Arginine 113 is the most distinctive residue of this site on the target, a DUF4440 domain-containing protein from Xanthomonadales. It carries a positive charge on a loop, next to the target's histidine 114, and the starting binder reaches it with several residues: Gln38 packs against it, Asn39 hydrogen-bonds to it, and Asp78 and Glu83 bring negative charge. Elsewhere, the binder's Asp53 and Asp56 pair with the target's Lys25, while its Phe52, Tyr69 and Met73 cover the nearby Ala28. Every structure and every outcome below is computed; none has been measured.

Target sequence: MTAAECAVWQRELGFSDSVANHDAKAFAAYLHPGAVFIDDGGVARGAPAVIAKWAPLVRGDGVRLRWHPERVVIGGDPDTALSMGPYWFDDPKQTAEPRFRVGRFISTWKRDRHGVWHVLFDGGGGSQPQPATTEQMLALQAKLPKTCAP

Starting binder, the first parent sequence: MSEALRKKLLSLSEEVRRDLAAVAKKYLELYKRNPEAQNNQAVHERMVAEIFDVVDKHIKDEDELNNAYGILMEQTYDAGEDELREVIEVLESN

Predicted structure:
């Protein structure tokens, strides 16, 4: 991974952590002002719409959503990056296995004039999330890269 | 600046606009003294944090605060010296 790709990898981790920490302020700061987020419920266009749509997830209402970057690539435009990896969610009120659902995300990041990367596009990898047990989730997490090396 | 962003900034309270303008002026003066500062990631992140703190201080309703963060992302994205001059003029109008 190049230094620029590692910077995006770190930004994606921080973006996931903003949700994990219920930090609406941090969450908003990761967004490109023209961000477009796509899921089964439709399309949110612009940072205000994304913030409003994700507010329950950020608060921790109902399901817990987490994700982790597995791979970041930068192509012919040095200021545009693609990030991808697993996401998972559960309802903490559910105790029966399989209690998790696992899918894959794809996000696009844009670097501004200041060198700051913001998420521009975000969505799933096109497949429905699949059920997973707690044991399967721990095994998945154990295999994820914990750091990036330029 | 877009007419849409101008209207959004003018919709903020006079107190919020005054405090936002003060932060923008602080960073405008920094950029005038050191033009390379406007291309520095750490400096920009500090400015964004200070601007967000203004609305945190004044806005207590969660939906209103979240909306303000979105406006402030529009205001601060790619914002250098020229952008800050324009923002200050808008915030201090009226």
């Amino acid at each position: 991974m190049t230094a620029a790709e590692c910077a995006v990898w770190q930004r994606e981790l921080g973006f996931s952590d903003s949700v994990a920490n219920h930090d609406a302020k941090a969450f908003a700061a990761y967004l490109h002002p023209g961000a477009v987020f796509i899921d089964d419920g439709g399309v949110a266009r612009g940072a205000p719409a994304v913030i409003a749509k994700w507010a329950p997830l950020v608060r921790g209402d109902g399901v817990r959503l987490r994700w982790h970057p597995e791979r970041v690539v930068i192509g012919g435009d040095p200021d545009t990056a693609l990030s991808m990896g697993p996401y998972w969610f559960d309802d903490p009120k559910q105790t029966a296995e399989p209690r998790f659902r696992v899918g894959r995300f794809i996000s696009t990041w844009k670097r501004d004039r200041h060198g700051v990367w913001h998420v521009l596009f975000d969505g799933g990898g096109g497949s429905q999330p699949q059920p997973a047990t707690t044991e399967q989730m721990l095994a998945l997490q154990a295999k994820l890269p914990k750091t990036c090396a330029p | 600046m877009s007419e849409a962003l101008r209207k959004k900034l003018l919709s903020l309270s006079e107190e919020v606009r005054r405090d936002l303008a003060a932060v923008a002026k602080k960073y405008l003066e920094l950029y005038k003294r050191n033009p390379e500062a406007q291309n520095n990631q750490a400096v920009h992140e500090r400015m964004v944090a200070e601007i967000f703190d203004v609305v945190d201080k004044h806005i207590k309703d969660e939906d209103e605060l979240n909306n303000a963060y979105g406006i402030l992302m529009e205001q601060t994205y790619d914002a250098g010296e020229d952008e800050l001059r324009e923002v200050i003029e808008v915030l201090e109008s009226n």

## Positions 62, 74 and 80

Kindly let me know what you would expect glutamate 62 to histidine, glutamate 74 to lysine and glycine 80 to alanine, made together, to do to the strength of binding, if anything.

In the parent sequence, Glu62 forms a salt bridge with the target's Arg59, Glu74 packs against Pro33, and Gly80 just grazes Arg113.

They probably weaken it, and by a large margin in the prediction. The parent sequence stays. The model gives no reliable bound arrangement for this mutant, so its new contacts cannot be read. One likely factor is that histidine lacks glutamate's full negative charge opposite Arg59, but the three substitutions are not separated.

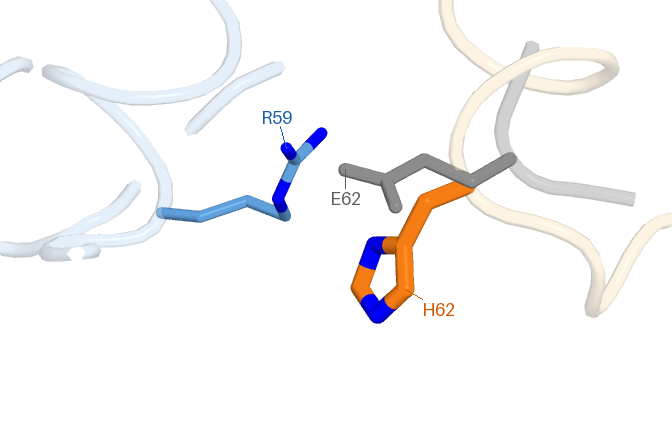
Glutamate 62 to histidine, with the old side chain in gray, the new one in orange and the target's Arg59 in blue. Here and below, any dashes link polar atoms that lie close in one sampled model; the text counts only contacts that most of the models share.

## Positions 52, 69 and 77

Do phenylalanine 52 to glutamate, tyrosine 69 to phenylalanine and tyrosine 77 to lysine make this binder a better binder?

Phe52 packs on the target's Lys25, Ala28 and Ala29, and Tyr69 on Lys25 and Ala28. Tyr77 hydrogen-bonds to His32 and packs on His32, Pro33, Asp112 and His118.

No, a much worse one, by prediction, and the parent sequence is kept. Again no dependable complex is modelled. Lysine has no aromatic ring to replace tyrosine's broad packing, which may be part of the trouble, though any of the three could contribute.

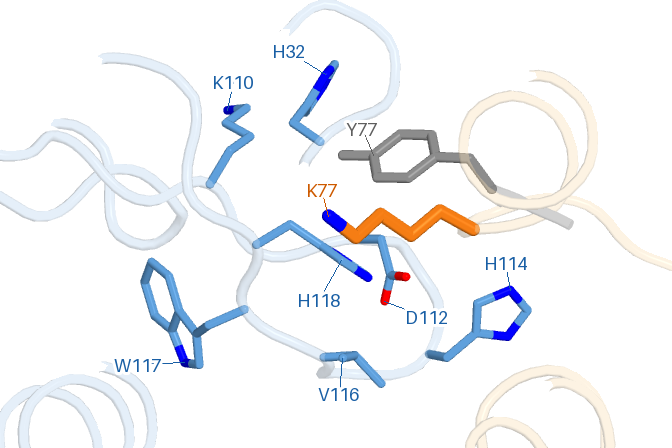
Tyrosine 77 to lysine, laid onto the earlier design's pose, near the target's His32, Asp112, His114 and His118.

## Positions 31 and 38

Could you possibly give me your verdict on tyrosine 31 to phenylalanine with glutamine 38 to leucine: a help, a hindrance, or neither for binding the target?

Tyr31 has no steady contact with the target. Gln38 packs on Arg113, and its backbone hydrogen-bonds to His114.

A help, and a large one as predicted; this mutant becomes the parent sequence. Leu38 keeps the backbone hydrogen bond and now packs on His114. Nearby, His44 gains packing on Val116 and Met73 on Pro33, while Asn39, Gln41 and His44 each lose a hydrogen bond. That mixed exchange does not explain so large a gain, nor does it show which substitution matters more.

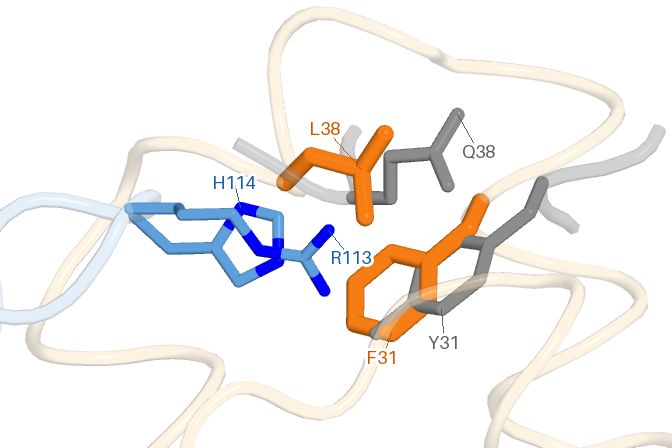
Glutamine 38 to leucine and tyrosine 31 to phenylalanine, near the target's Arg113 and His114.

## Positions 74, 77 and 83

State how the substitutions glutamate 74 to glutamine, tyrosine 77 to lysine and glutamate 83 to valine alter the interaction between the binder and the target.

Glu74 now only brushes Pro33. Tyr77 keeps its hydrogen bond to His32 and its packing on His32, Pro33, Asp112 and His118. Glu83 forms a salt bridge with Arg113.

The predicted interaction is greatly diminished, so the parent sequence is unchanged. The mutant's placement on the target is too uncertain to list contacts. Valine is uncharged and cannot pair with Arg113, a likely cost, but lysine 77 is present here too and the blame cannot be divided.

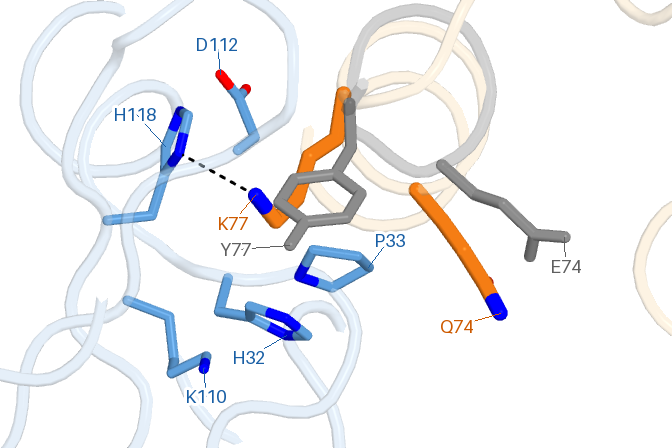
Tyrosine 77 to lysine and glutamate 74 to glutamine, near the target's His32, Pro33, Asp112 and His118.

## Positions 8, 39, 44 and 68

Does the variant with lysine 8 to arginine, asparagine 39 to tyrosine, histidine 44 to glutamate and alanine 68 to isoleucine enhance binding of the binder to the target?

Lys8 and Ala68 have no steady target contact. Asn39 lightly touches Arg113 and His114, and His44 packs on His114 and Val116.

Yes, it is predicted to enhance binding, and it becomes the parent sequence. Glu44 keeps the packing and adds a hydrogen bond to His114, despite sitting close to the like-charged Asp112. Tyr39 touches no more than asparagine did, and positions 8 and 68 remain without contact. Glutamate's polar, acidic group probably suits the histidine, but the gain belongs to the four together.

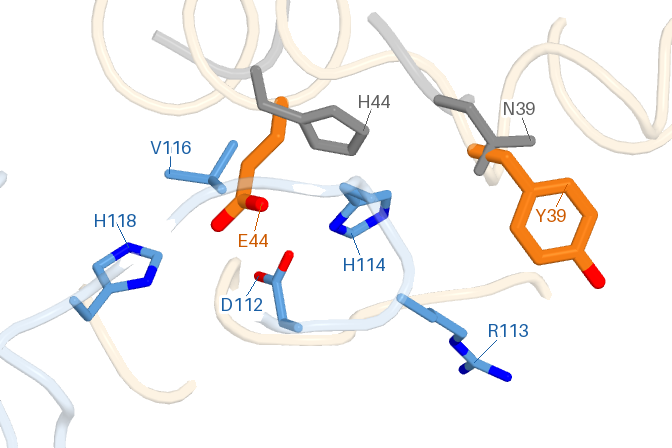
Histidine 44 to glutamate and asparagine 39 to tyrosine, near the target's Asp112, Arg113, His114, Val116 and His118.

## Positions 31 and 39

Kindly let me know what you would expect phenylalanine 31 to asparagine and tyrosine 39 to leucine to do to the strength of binding, if anything.

Phe31 lightly touches His114; Tyr39 does the same to Arg113 and His114.

They probably weaken it, with a large predicted drop, and the parent sequence stands. Asn31 loses its touch, yet Leu39 packs on Arg113 and the binder's Glu45 gains a salt bridge with the target's Arg11. Gln41 stops packing on Gly115. Both substitutions remove an aromatic ring, which may matter, but these contacts alone do not account for the size of the loss.

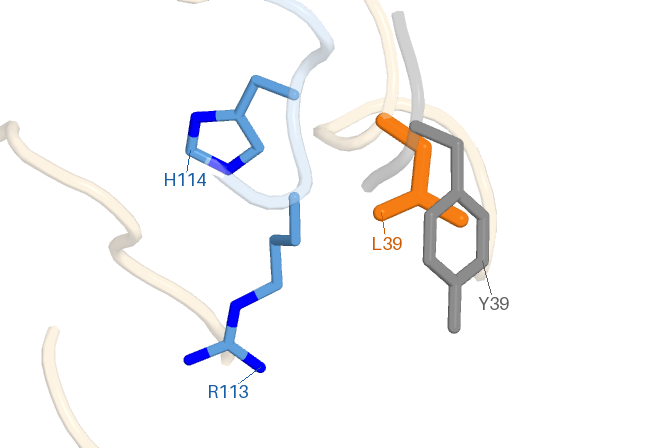
Tyrosine 39 to leucine, near the target's Arg113 and His114.

## Positions 45, 56, 62 and 74

Do glutamate 45 to aspartate, aspartate 56 to glycine, glutamate 62 to asparagine and glutamate 74 to isoleucine make a better binder?

Glu45 has no steady contact. Asp56 packs on Lys25 and forms a salt bridge with it, Glu62 does the same with Arg59, and Glu74 grazes Pro33.

No, a far worse one, according to the prediction; the parent sequence carries on. No bound pose is trustworthy enough to describe. Glycine and asparagine are uncharged, so two salt bridges to the target probably go, though the four changes are not tested apart.

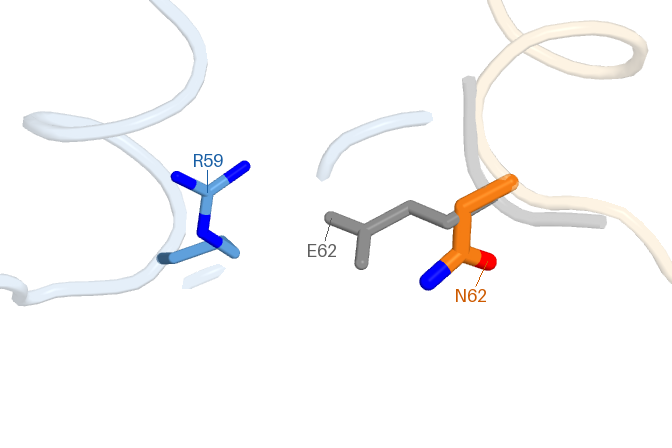
Glutamate 62 to asparagine, laid onto the earlier design's pose, near the target's Arg59.

## Positions 43, 75 and 85

What is your verdict on valine 43 to threonine, glutamine 75 to valine and arginine 85 to glutamate: a help, a hindrance, or neither for binding the target?

None of the three old residues has a steady contact with the target.

A help, the prediction says, and the mutant becomes the parent sequence. None of the new residues makes steady contact either, and the only listed change is that Glu62 no longer packs on Arg59. The contacts do not explain the gain.

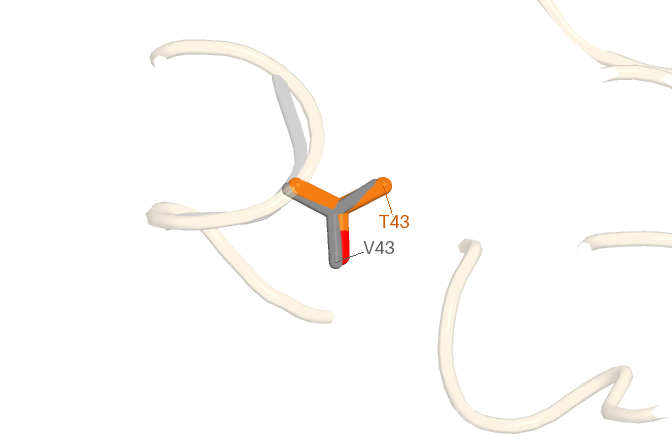
Valine 43 to threonine, with no target residue close enough to be drawn.

## Positions 38 and 62

State how leucine 38 to alanine and glutamate 62 to methionine alter the interaction between the binder and the target.

Leu38 packs on Arg113, and Glu62 holds a salt bridge with Arg59.

The interaction is predicted to be greatly diminished, and the parent sequence remains. Ala38 makes a backbone hydrogen bond to His114, and Tyr39 now packs on Arg113, but Met62 has no steady contact. Methionine is uncharged and cannot keep the salt bridge, a plausible part of the loss; alanine's smaller side chain may share it.

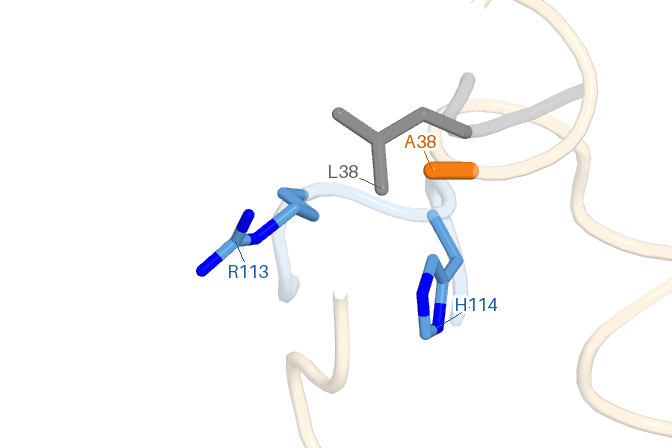
Leucine 38 to alanine, near the target's Arg113 and His114.

## Positions 40, 52, 67 and 78

Does the variant with asparagine 40 to tyrosine, phenylalanine 52 to glutamine, asparagine 67 to leucine and aspartate 78 to leucine enhance binding of the binder to the target?

Asn40 and Asn67 lightly touch His114 and Pro48 respectively. Phe52 packs on Lys25 and Ala28. Asp78 forms a salt bridge with Arg113, hydrogen-bonds to that residue's backbone, and uses its own backbone to bond Asp112 and Arg113.

No, it is predicted to reduce binding severely, and the parent sequence is retained. The model cannot settle on a complex. Leucine 78 has no charge to offer Arg113, which probably hurts, but three other substitutions accompany it.

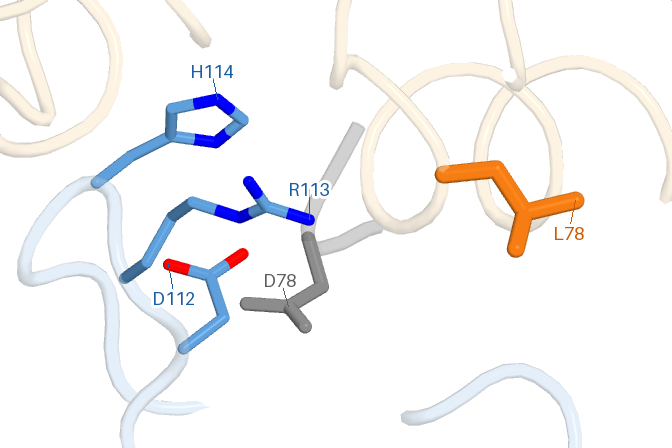
Aspartate 78 to leucine, laid onto the earlier design's pose, near the target's Asp112, Arg113 and His114.

## Positions 63, 71 and 74

Kindly let me know what you would expect aspartate 63 to lysine, isoleucine 71 to valine and glutamate 74 to aspartate to do to the strength of binding, if anything.

Asp63 has no steady contact, Ile71 packs on Pro48, and Glu74 touches Pro33 lightly.

They probably weaken it, by a wide predicted margin, leaving the parent sequence in place. Lys63 still has no steady contact, Val71 only skims Pro48, and Asp74 actually packs on Pro33. Farther off, Leu38 loses its packing on Arg113 and Gln41 its hydrogen bonds to His114 and Gly115, while Tyr39 gains packing on His114 and Glu45 a salt bridge with Arg11. The lost bonds fit a weaker interface, but not one substitution in particular.

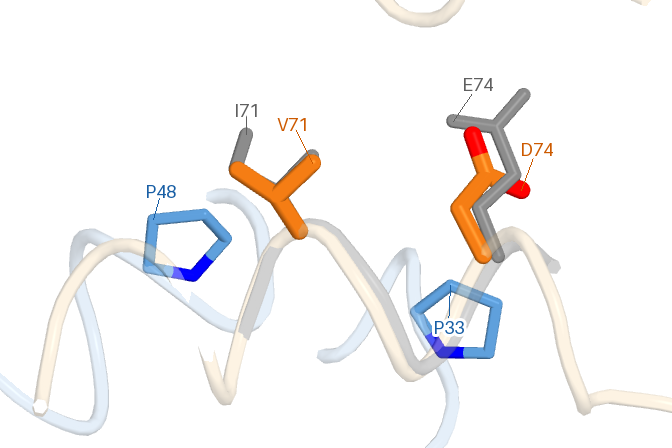
Isoleucine 71 to valine and glutamate 74 to aspartate, near the target's Pro33 and Pro48.

## Positions 49, 51, 65 and 71

Do alanine 49 to serine, isoleucine 51 to leucine, leucine 65 to arginine and isoleucine 71 to valine make this binder a better binder?

The first three old residues have no steady target contact; Ile71 packs on Pro48.

Yes, a better one by prediction, and this mutant becomes the parent sequence. Positions 49, 51 and 65 still make no steady contact, and Val71 touches Pro48 only lightly, while Glu74 now packs on Pro33. These small shifts do not explain the gain. They do show that valine 71 can sit in an improved design.

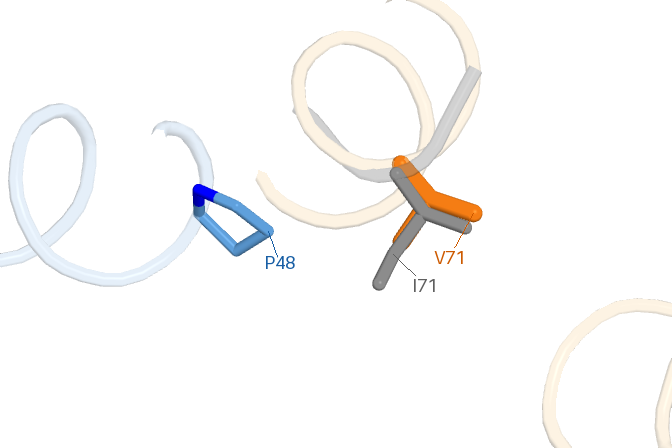
Isoleucine 71 to valine, near the target's Pro48.

## Positions 38, 41 and 56

Could you possibly give me your verdict on leucine 38 to serine, glutamine 41 to phenylalanine and aspartate 56 to phenylalanine: a help, a hindrance, or neither for binding the target?

Leu38 lightly touches Arg113 and His114. Gln41 bonds backbone to backbone with His114, uses its side chain to bond Gly115's backbone, and packs on Gly115 and Val116. Asp56 pairs with Lys25.

A hindrance, and a severe one as modelled; the parent sequence is kept. The new contacts cannot be trusted. Phenylalanine's side chain cannot hydrogen-bond as glutamine's does, and at position 56 it brings no charge for Lys25. Either loss may contribute.

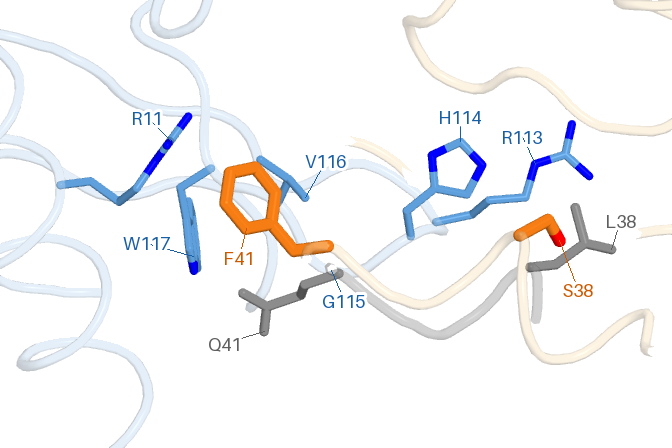
Glutamine 41 to phenylalanine and leucine 38 to serine, laid onto the earlier design's pose, near the target's Arg113, His114, Gly115 and Val116.

## Positions 44 and 73

State how glutamate 44 to tyrosine and methionine 73 to serine alter the interaction between the binder and the target.

Glu44 hydrogen-bonds to His114 and His118 and packs on His114 and Val116, with Asp112 close by. Met73 packs on Ala28, Ala29 and Pro33.

The interaction is diminished, again by a large predicted amount, and the parent sequence holds. Tyr44 keeps its packing, extends it to His118 and keeps that hydrogen bond, but loses the one to His114. Ser73 has only faint touches on Leu31, Pro33 and Ala47. Serine is small and polar, a likely poor replacement for methionine here, though the pair is not separated.

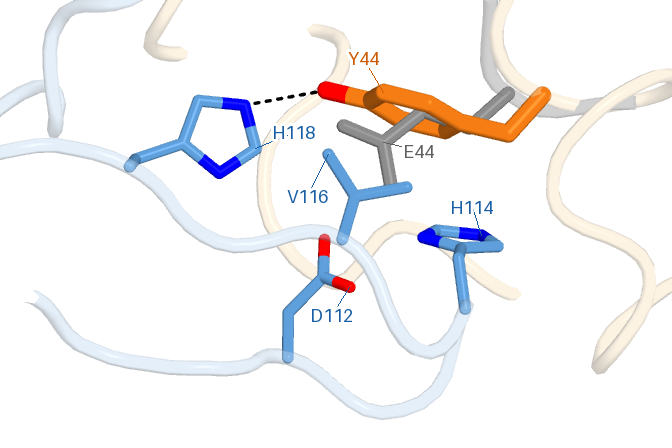
Glutamate 44 to tyrosine, near the target's Asp112, His114, Val116 and His118.

## Positions 44, 52, 70 and 73

Does the variant with glutamate 44 to lysine, phenylalanine 52 to leucine, glycine 70 to alanine and methionine 73 to phenylalanine enhance binding of the binder to the target?

Glu44 and Met73 have the contacts just described for the parent sequence. Phe52 packs on Lys25 and Ala28, and Gly70 brushes Ala47, Pro48 and Ile51.

No, it is predicted to reduce binding greatly, and the parent sequence is unchanged. No convincing complex emerges. Leucine 52 lacks phenylalanine's aromatic ring, a possible cause among four.

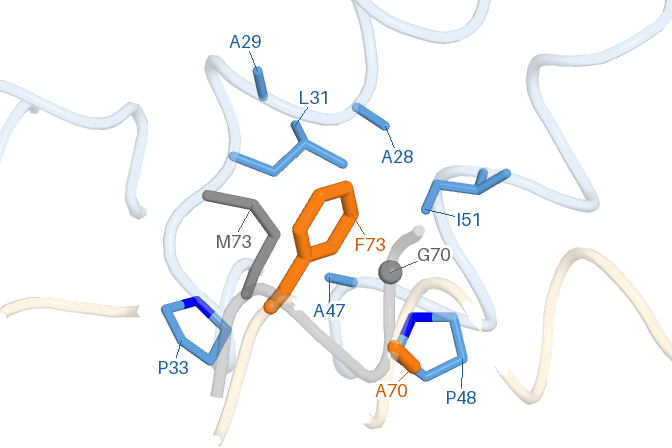
Methionine 73 to phenylalanine and glycine 70 to alanine, near the target's Ala28, Ala29, Pro33, Ala47 and Pro48.

## What this target wants from a binder

The overall best is the mutant that introduced serine 49, leucine 51, arginine 65 and valine 71. It is predicted to bind far better than the starting design.

Final binder: MSEALRKRLLSLSEEVRRDLAAVAKKYLELFKRNPEALYNQATEERMVSELFDVVDKHIKDEDERNNIYGVLMEVTYDAGEDELEEVIEVLESN

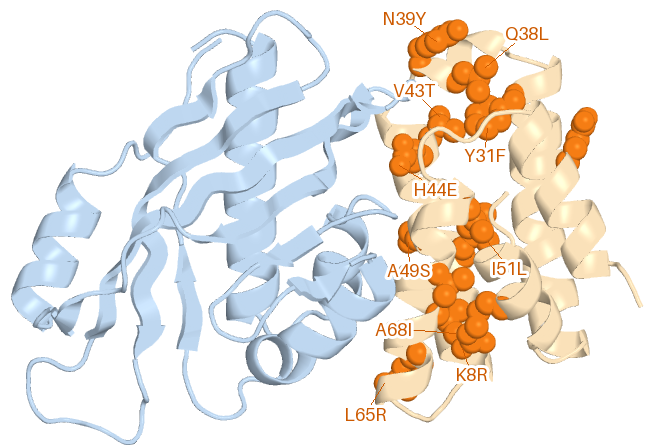
The whole final complex, with the target in pale blue, the binder in pale orange and the side chains that differ from the start as orange spheres.

The predictions favor negative charge facing the target's basic residues: Asp53 and Asp56 at Lys25, Asp78 and Glu83 at Arg113. Every mutant that removes the acid at 56, 78 or 83 does far worse, though always with other changes aboard. The same holds for Glu62, whose salt bridge with Arg59 appears in earlier parents but not among the final design's main contacts.

They also favor keeping Phe52, Tyr69 and Met73 over the Lys25 and Ala28 patch, Tyr77 among His32, Pro33, Asp112 and His118, and Gln41 beside His114 and Gly115. At position 44, glutamate arrives in an improved group, while tyrosine and lysine appear only in failing ones. Leucine 38 follows the same pattern against alanine and serine.

What to avoid, then, is trading these acids for neutral residues, or the aromatic residues at 52 and 77 for lysine or other non-aromatic side chains. Since nearly every mutant combines several substitutions, these are leanings rather than proofs. Two of the gains come mostly from positions with no steady target contact, so the interface alone does not tell the whole story.